Q: What is the target, and where does the binder sit?

A: The target is maltose O-acetyltransferase from Streptococcus mitis. The binder, a nanobody, is modelled against a mostly helical patch near the N-terminus and some neighbouring loops. All structures and outcomes here come from computation, not measurement.

Q: The target sequence is: MISEYQKMIAGEVYRPSDPELRALAQASRQKQSAFNKEEDPLKWAEIIKDWFGSTGQNLYINPRLVVNYGVNIHLGENFYSNWNLTMLDVCPIRIGDNAMIGPNCQFLTPLHPLDPQERNSASLLLSEIISGLEEVSLSFLE

The starting nanobody is: DVQLQESGGGLVQAGGSLRLSCAASGSVFSFFAMGWWRQAPGKEREFVARINRNGNPYLADSVKGRFTISIDSAENTLALQMNRLKPEDTAVYYCFADRNDRYWGQGTQVTVSS

Structure prediction before any mutation:
Amino acid sequence: MISEYQKMIAGEVYRPSDPELRALAQASRQKQSAFNKEEDPLKWAEIIKDWFGSTGQNLYINPRLVVNYGVNIHLGENFYSNWNLTMLDVCPIRIGDNAMIGPNCQFLTPLHPLDPQERNSASLLLSEIISGLEEVSLSFLE
Amino acid sequence: DVQLQESGGGLVQAGGSLRLSCAASGSVFSFFAMGWWRQAPGKEREFVARINRNGNPYLADSVKGRFTISIDSAENTLALQMNRLKPEDTAVYYCFADRNDRYWGQGTQVTVSS
Repeated sequence: MISEYQKMIAGEVYRPSDPELRALAQASRQKQSAFNKEEDPLKWAEIIKDWFGSTGQNLYINPRLVVNYGVNIHLGENFYSNWNLTMLDVCPIRIGDNAMIGPNCQFLTPLHPLDPQERNSASLLLSEIISGLEEVSLSFLE
Repeated sequence: DVQLQESGGGLVQAGGSLRLSCAASGSVFSFFAMGWWRQAPGKEREFVARINRNGNPYLADSVKGRFTISIDSAENTLALQMNRLKPEDTAVYYCFADRNDRYWGQGTQVTVSS
């Protein structure tokens, strides 16, 4: 049995309305809201460690943070990000050790096609550059 | 090469409890996630619960507050504690585990009588 989660992380056509994916997305919205409302910087890393697929021990992410799921994000040791990080982790995002990310950076995996009835023509993105990288610092400076 | 075996199914009266277990060949910590789906006769498969390697659980709305998913590291098993069971929970329950692919068990029958 091929699940919609397996299709999603593989970059294949999938249904975001699938109950497993809805549960993951709902949890992500709750974690994202909690992180972005948290005023104590000492608690920011705790929320991320309890949410992302994996991280190193030392990490620092400035709010605001926008992600799809969080659970598909894997960070190396000593990850630092300035404000307004966006990580659209429909496919896995893997970032190596010692990444230092400037403000307003975006890591975009494909908004890969929904089943044909749900497809949005503006959602075509290329995933190979981002989801295939094993150890890379990526930044999108504005 | 990944083998999953469910146990703990059976017949229970409404309001009762059951605990399902899923044993895996190899360490349960070798998987990114484990979980449960179920299928009632004549119905589509339904997501029940998932737990990621970091211990965070994700439950379907229909079972929140009644079911608890956990990893038992001492027994090397995935568990699903099912409380306040309803006839609507009657189904075959399938364990899954994610690594390079999603692996499935053969299923265990849970029957809740009214």

How do they meet?

A: Numbering runs sequentially along each chain, not by an antibody scheme. The binder's Arg50 and Arg102 form salt bridges with target Glu20. Its Phe47 rests on target Pro19 and Glu20, and its Tyr58 on target Ala23, Leu24 and Ala27.

Q: The first trial makes Phe32→Glu, Asn56→Arg, Asp98→Glu and Asp101→Glu in the binder. Is that a gain or a loss for binding?

A: A predicted gain, and this becomes the current lead. In CDR2, Arg56 keeps the hydrogen bond to target Asp50's backbone and adds packing and a salt bridge there. In CDR3, Asp98 only grazes target Tyr5, whereas the longer Glu98 hydrogen-bonds to target Ser3 and packs against Gln6, despite nearing the like-charged Glu20. Glu101 loses a hydrogen bond to target Gln6, and CDR1 position 32 has no steady contact either way. No single mutation can take the credit.

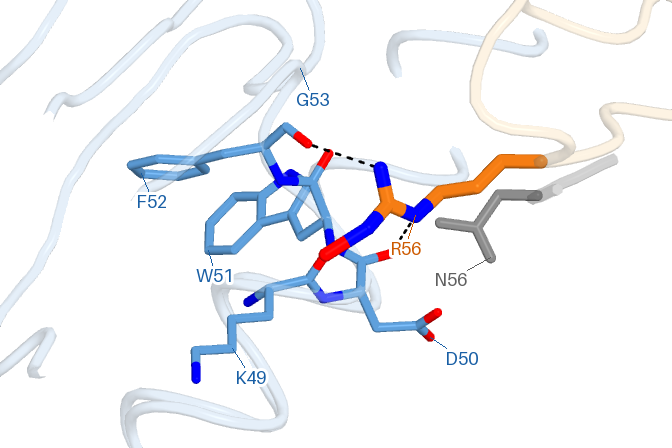
Asn56→Arg beside target Asp50 and Trp51, with the old side chain gray, the new one orange and target residues blue. In every panel, a dashed line is a polar contact in that particular model; the description keeps to bonds found in a majority of the models.

Q: Is the interaction likely to be reinforced by Glu98→Pro?

A: No, it is predicted to be badly undermined, with no reliable pose. Proline cannot replace glutamate's hydrogen bond to target Ser3, and it may also distort CDR3.

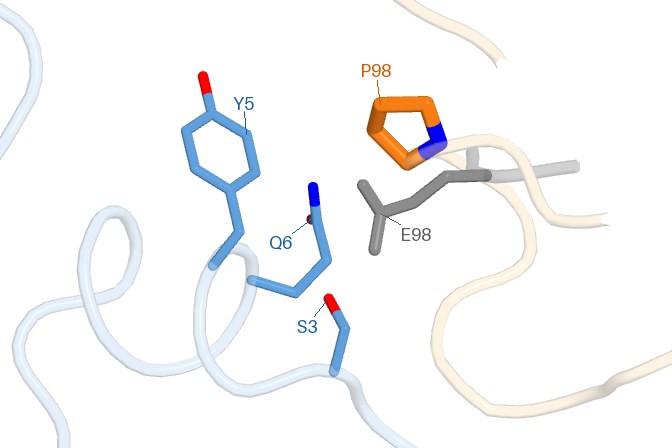
Glu98→Pro beside target Ser3, Tyr5 and Gln6.

Q: With Asn54→Thr, Leu59→Met, Phe96→Arg and Glu98→Phe, would binding suffer?

A: Yes, predicted binding suffers greatly, and the binder's placement becomes uncertain. The first three positions only brush the target in the current lead. Losing Glu98's bond to target Ser3 is a plausible cause, though the four effects cannot be separated.

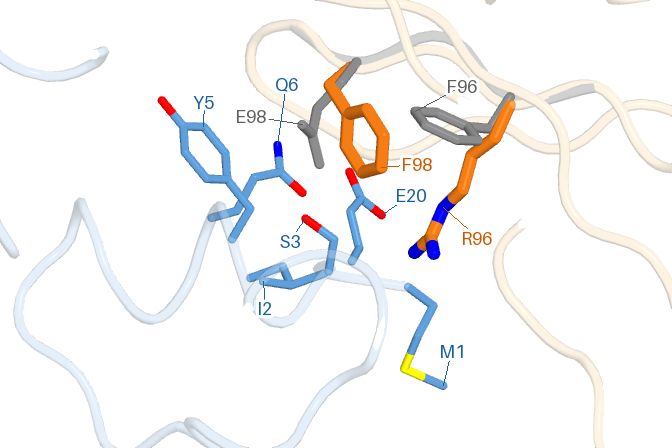
Glu98→Phe and Phe96→Arg, laid onto the current lead's pose, near target Ser3, Gln6 and Glu20.

Q: Do Val28→Ile and Tyr58→Asp improve, impair or maintain binding?

A: They are expected to impair it severely, and no dependable pose emerges. Val28 in CDR1 has no lasting contact, but Tyr58 in CDR2 covers target Leu24, Ala27 and Val71. A short, charged aspartate probably suits that hydrophobic surface poorly.

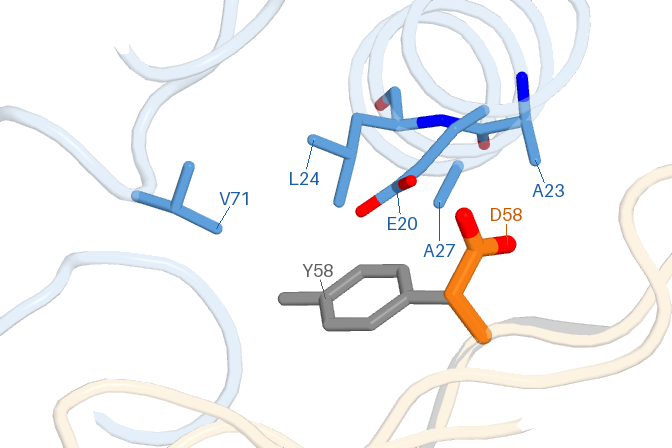
Tyr58→Asp, laid onto the current lead's pose, near target Leu24, Ala27 and Val71.

Q: Would Glu98→Asn be a step backward?

A: Yes, predicted binding worsens sharply, without a trustworthy pose. Asparagine can form hydrogen bonds, but it is neutral and shorter, so it may not reach target Ser3 and Gln6 as glutamate does.

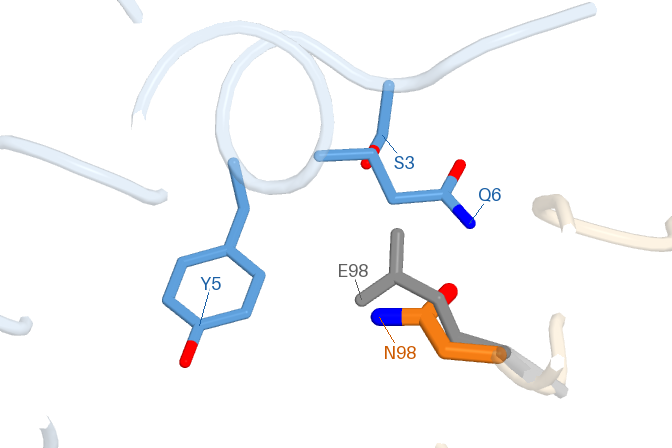
Glu98→Asn, laid onto the current lead's pose, near target Ser3 and Gln6.

Q: Is Arg56→Asn with Tyr58→Met a gain or a loss?

A: A large computed loss, leaving the pose unresolved. Asparagine cannot keep the salt bridge to target Asp50, and methionine lacks the flat ring that lies over target Leu24, Ala27 and Val71. Either mutation could be responsible.

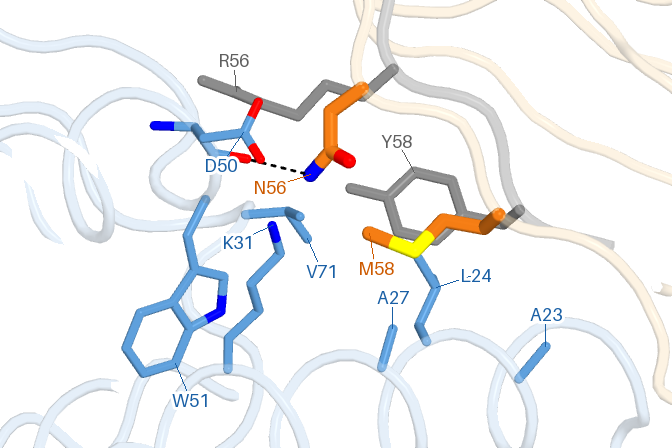
Tyr58→Met and Arg56→Asn near target Leu24, Ala27 and Asp50.

Q: Is Arg56→Phe likely to reinforce the interaction?

A: No, the prediction is that it weakens. Arginine's bonds and packing at target Asp50 give way to a ring resting on target Lys31. Leaving Asp50 seems to cost more than is recovered elsewhere, including a hydrogen bond from binder Lys64 to target Gln26.

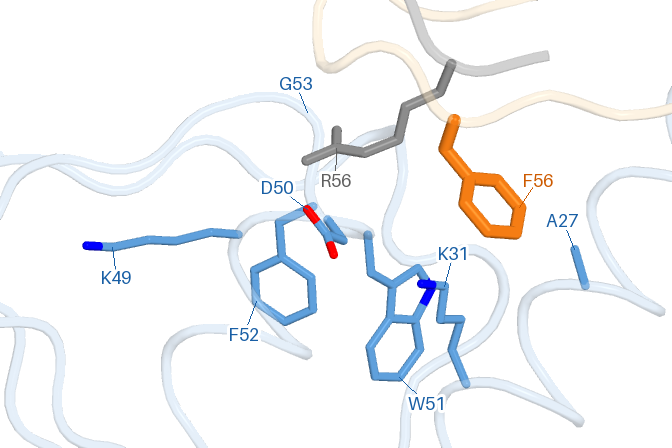
Arg56→Phe near target Lys31 and Asp50.

Q: If Leu59→Tyr and Arg102→Lys were made, would binding suffer?

A: Yes, modelled binding suffers heavily, with no convincing pose. Arg102 in CDR3 packs against target Ser3 and pairs with Glu20. Lysine keeps the charge but lacks arginine's broad, forked tip, which may matter here. Leu59 only skims target Ala23, though a bulkier tyrosine could also contribute.

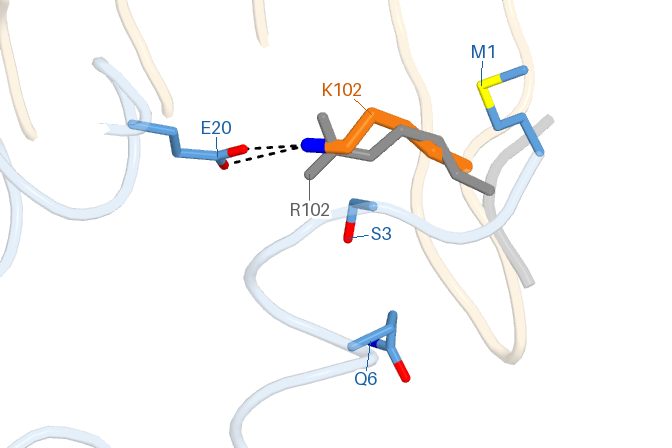
Arg102→Lys near target Ser3, Gln6 and Glu20.

Q: What is the estimate for Arg99→Pro with Asn100→Gln: improved, impaired or maintained?

A: Greatly impaired in the prediction, and the pose is uncertain. Both original CDR3 residues hydrogen-bond to target Gln6 through their backbones. Proline restricts the backbone and removes its amide hydrogen, so a disturbed loop is a reasonable guess.

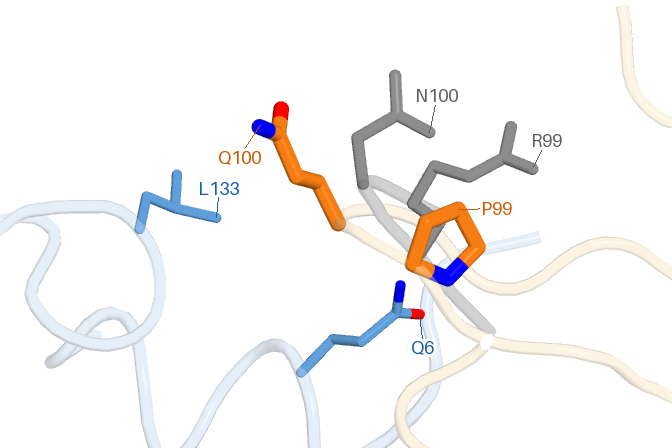
Arg99→Pro and Asn100→Gln near target Gln6 and Leu133.

Q: Would Arg50→Val set this binder back?

A: Yes, predicted binding falls steeply, and no clear placement remains. Arg50 in CDR2 lies against target Tyr5 and Leu24 while forming a salt bridge with Glu20. Valine has no charge and is probably too short to preserve that packing.

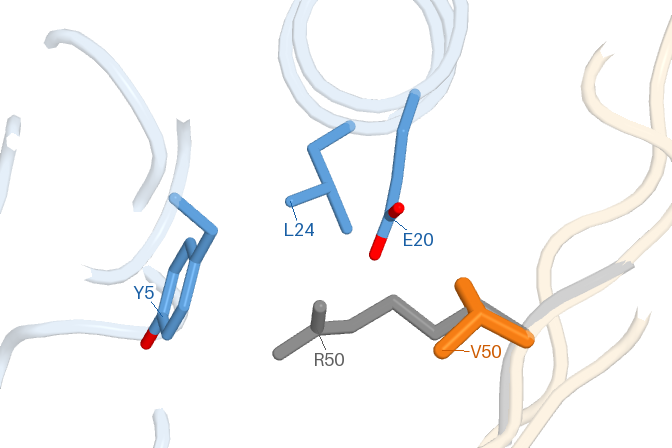
Arg50→Val, laid onto the current lead's pose, near target Tyr5, Glu20 and Leu24.

Q: Do Asn52→Ser and Tyr58→Gly amount to a gain or a loss?

A: A large predicted loss, with no settled pose. Asn52 hardly meets target Val71, so the likelier cause is stripping Tyr58's ring from target Leu24, Ala27 and Val71.

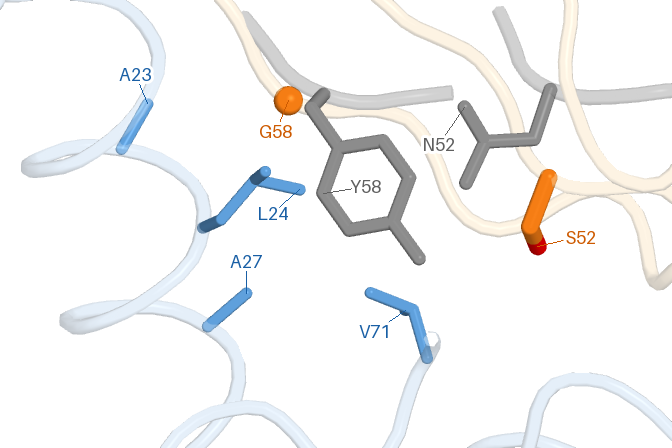
Tyr58→Gly and Asn52→Ser near target Leu24, Ala27 and Val71.

Q: Are Arg56→Tyr and Arg99→Tyr likely to reinforce the interaction?

A: No, they are expected to undermine it. Like phenylalanine, Tyr56 leaves target Asp50 for Lys31. Tyr99 loses the backbone bond to target Gln6 and finds no stable replacement, so both mutations may contribute.

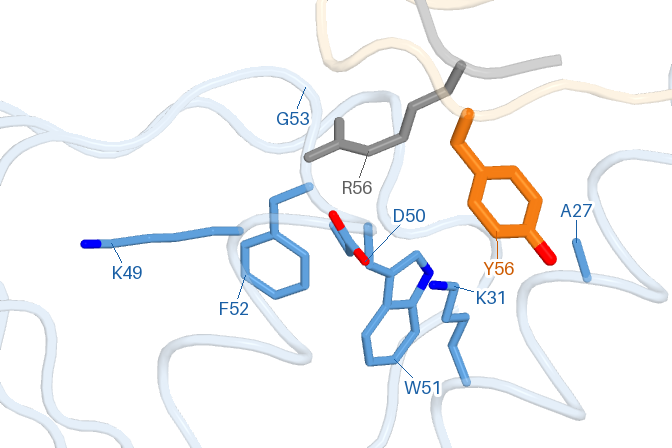
Arg56→Tyr near target Lys31 and Asp50.

Q: Would binding suffer with Arg50→Tyr, Leu59→Phe, Phe96→Gln and Asn100→Asp?

A: Yes, severely by prediction, and the binder cannot be placed reliably. Losing Arg50's salt bridge to target Glu20 is the main suspect, since Leu59 and Phe96 make only glancing contact and Asn100 bonds to target Gln6 through its backbone. This trial cannot single it out.

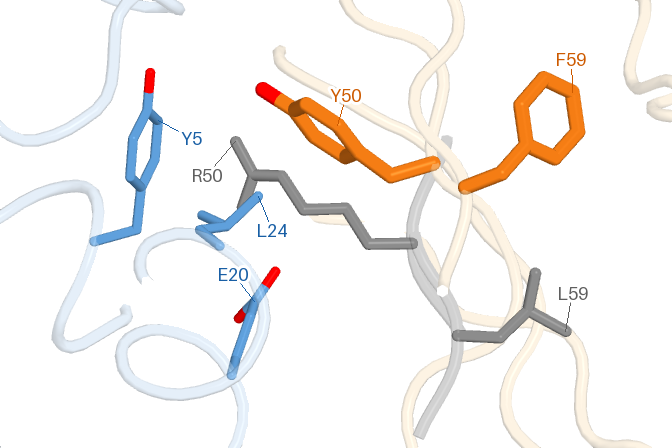
Arg50→Tyr and Leu59→Phe with target Tyr5, Glu20 and Leu24.

Q: Does Asn52→Met improve, impair or maintain binding?

A: It improves predicted binding and is carried into the current lead. Where asparagine only grazes target Val71, methionine packs against both Val71 and Leu24. A longer, nonpolar side chain in CDR2 apparently suits the patch that binder Tyr58 also covers. Elsewhere, binder Glu101 gains a hydrogen bond to target Met1's backbone, while binder Asn100 loses its bond to target Gln6.

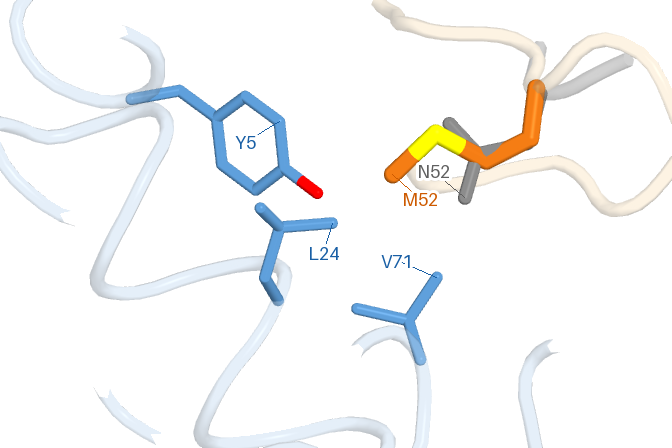
Asn52→Met near target Tyr5, Leu24 and Val71.

Q: Would Arg56→Leu with Leu59→Pro be a step backward?

A: No, a predicted step forward, and both join the current lead. In the Met52 design, Arg56 has no salt bridge, instead hydrogen-bonding to the target backbone from Lys49 to Phe52 and packing against Asp50 and Trp51. Leucine gives up those bonds but keeps the packing, so charge seems dispensable here. Pro59, like the leucine before it, only skims target Ala23, while binder Tyr58 now packs against that residue. The contacts do not clearly explain the gain or assign it to either mutation.

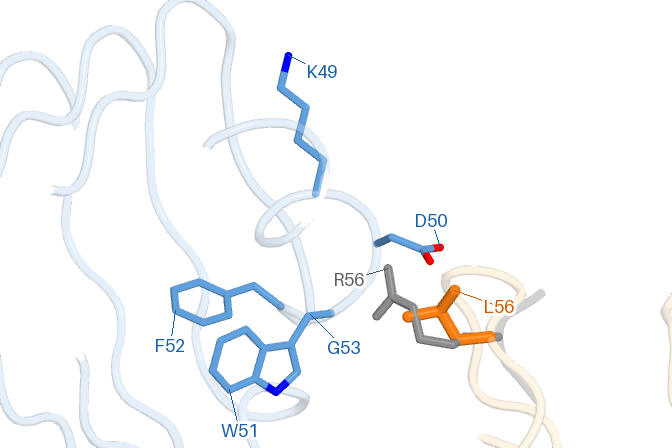
Arg56→Leu near target Asp50, Trp51 and Phe52.

Q: On this current lead, is Glu98→Asn a gain or a loss?

A: Again a large predicted loss, with no reliable pose. Glutamate's contacts with target Ser3 and Gln6 appear to matter even after the CDR2 changes.

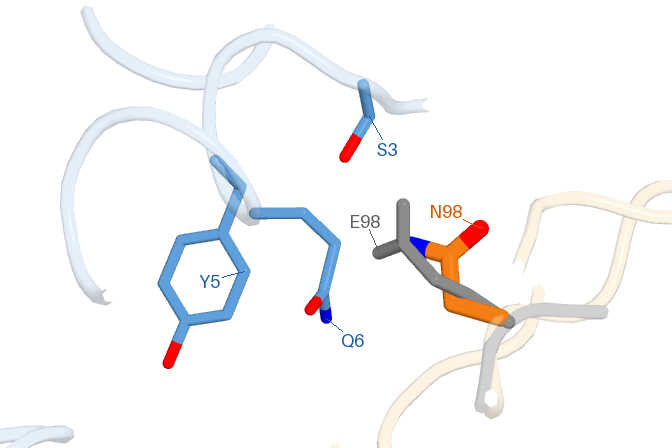
Glu98→Asn, laid onto the current lead's pose, beside target Ser3, Tyr5 and Gln6.

Q: Is Arg50→Tyr alone likely to reinforce the interaction?

A: No, the modelled interaction is much weaker. Tyrosine packs against target Glu20 and hydrogen-bonds to its backbone, but the salt bridge and the packing on target Tyr5 are gone. Together with the valine result, this suggests that the position needs a long, positive side chain.

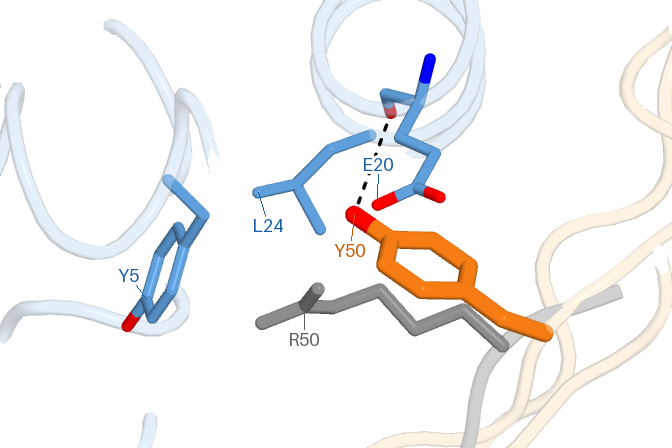
Arg50→Tyr near target Tyr5, Glu20 and Leu24.

Q: If Phe29→Ser and Glu98→Asp were made, would binding suffer?

A: Yes, it is predicted to suffer greatly. Aspartate keeps the charge but is one carbon shorter, and only brushes target Ser3 and Gln6, losing the hydrogen bond. Binder Met52 also loses its packing on target Leu24. Reach is the likely issue, although an indirect effect from CDR1 position 29, which has no steady contact either way, remains possible.

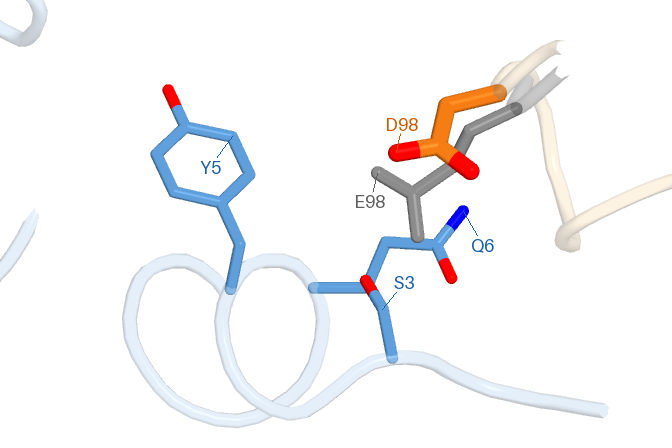
Glu98→Asp near target Ser3, Tyr5 and Gln6.

Q: Which design is best overall?

A: The one carrying Phe32→Glu, Asn52→Met, Asn56→Leu, Leu59→Pro, Asp98→Glu and Asp101→Glu. Its predicted binding is far better than the starting nanobody's, and its interface is modelled with confidence. Its sequence is: DVQLQESGGGLVQAGGSLRLSCAASGSVFSFEAMGWWRQAPGKEREFVARIMRNGLPYPADSVKGRFTISIDSAENTLALQMNRLKPEDTAVYYCFAERNERYWGQGTQVTVSS

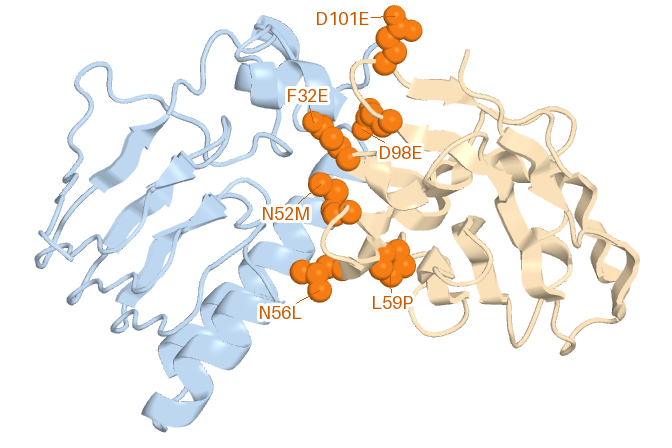
The whole final complex, with the target pale blue, the binder pale orange and side chains that differ from the start as orange spheres.

Q: What does this target want from a binder?

A: The predictions favor positive charge around target Glu20, supplied by binder Arg50 and, on less direct evidence, Arg102. The binder's framework Trp37 and Phe47 pack alongside, on target Pro19 and Glu20. The hydrophobic patch around target Leu24 suits large side chains, here Met52 and Tyr58. At target Ser3 and Gln6, the favored partner is Glu98, with Arg99's backbone adding a hydrogen bond. Binder position 56 does best packed against target Asp50, as leucine or arginine.

In the binder, the predictions argue against replacing Arg50 or Glu98, even with residues that can still hydrogen-bond, and against aromatic rings at 56. Removing Tyr58's ring or placing proline at 99 also looks unfavorable, though those changes appear only alongside other mutations.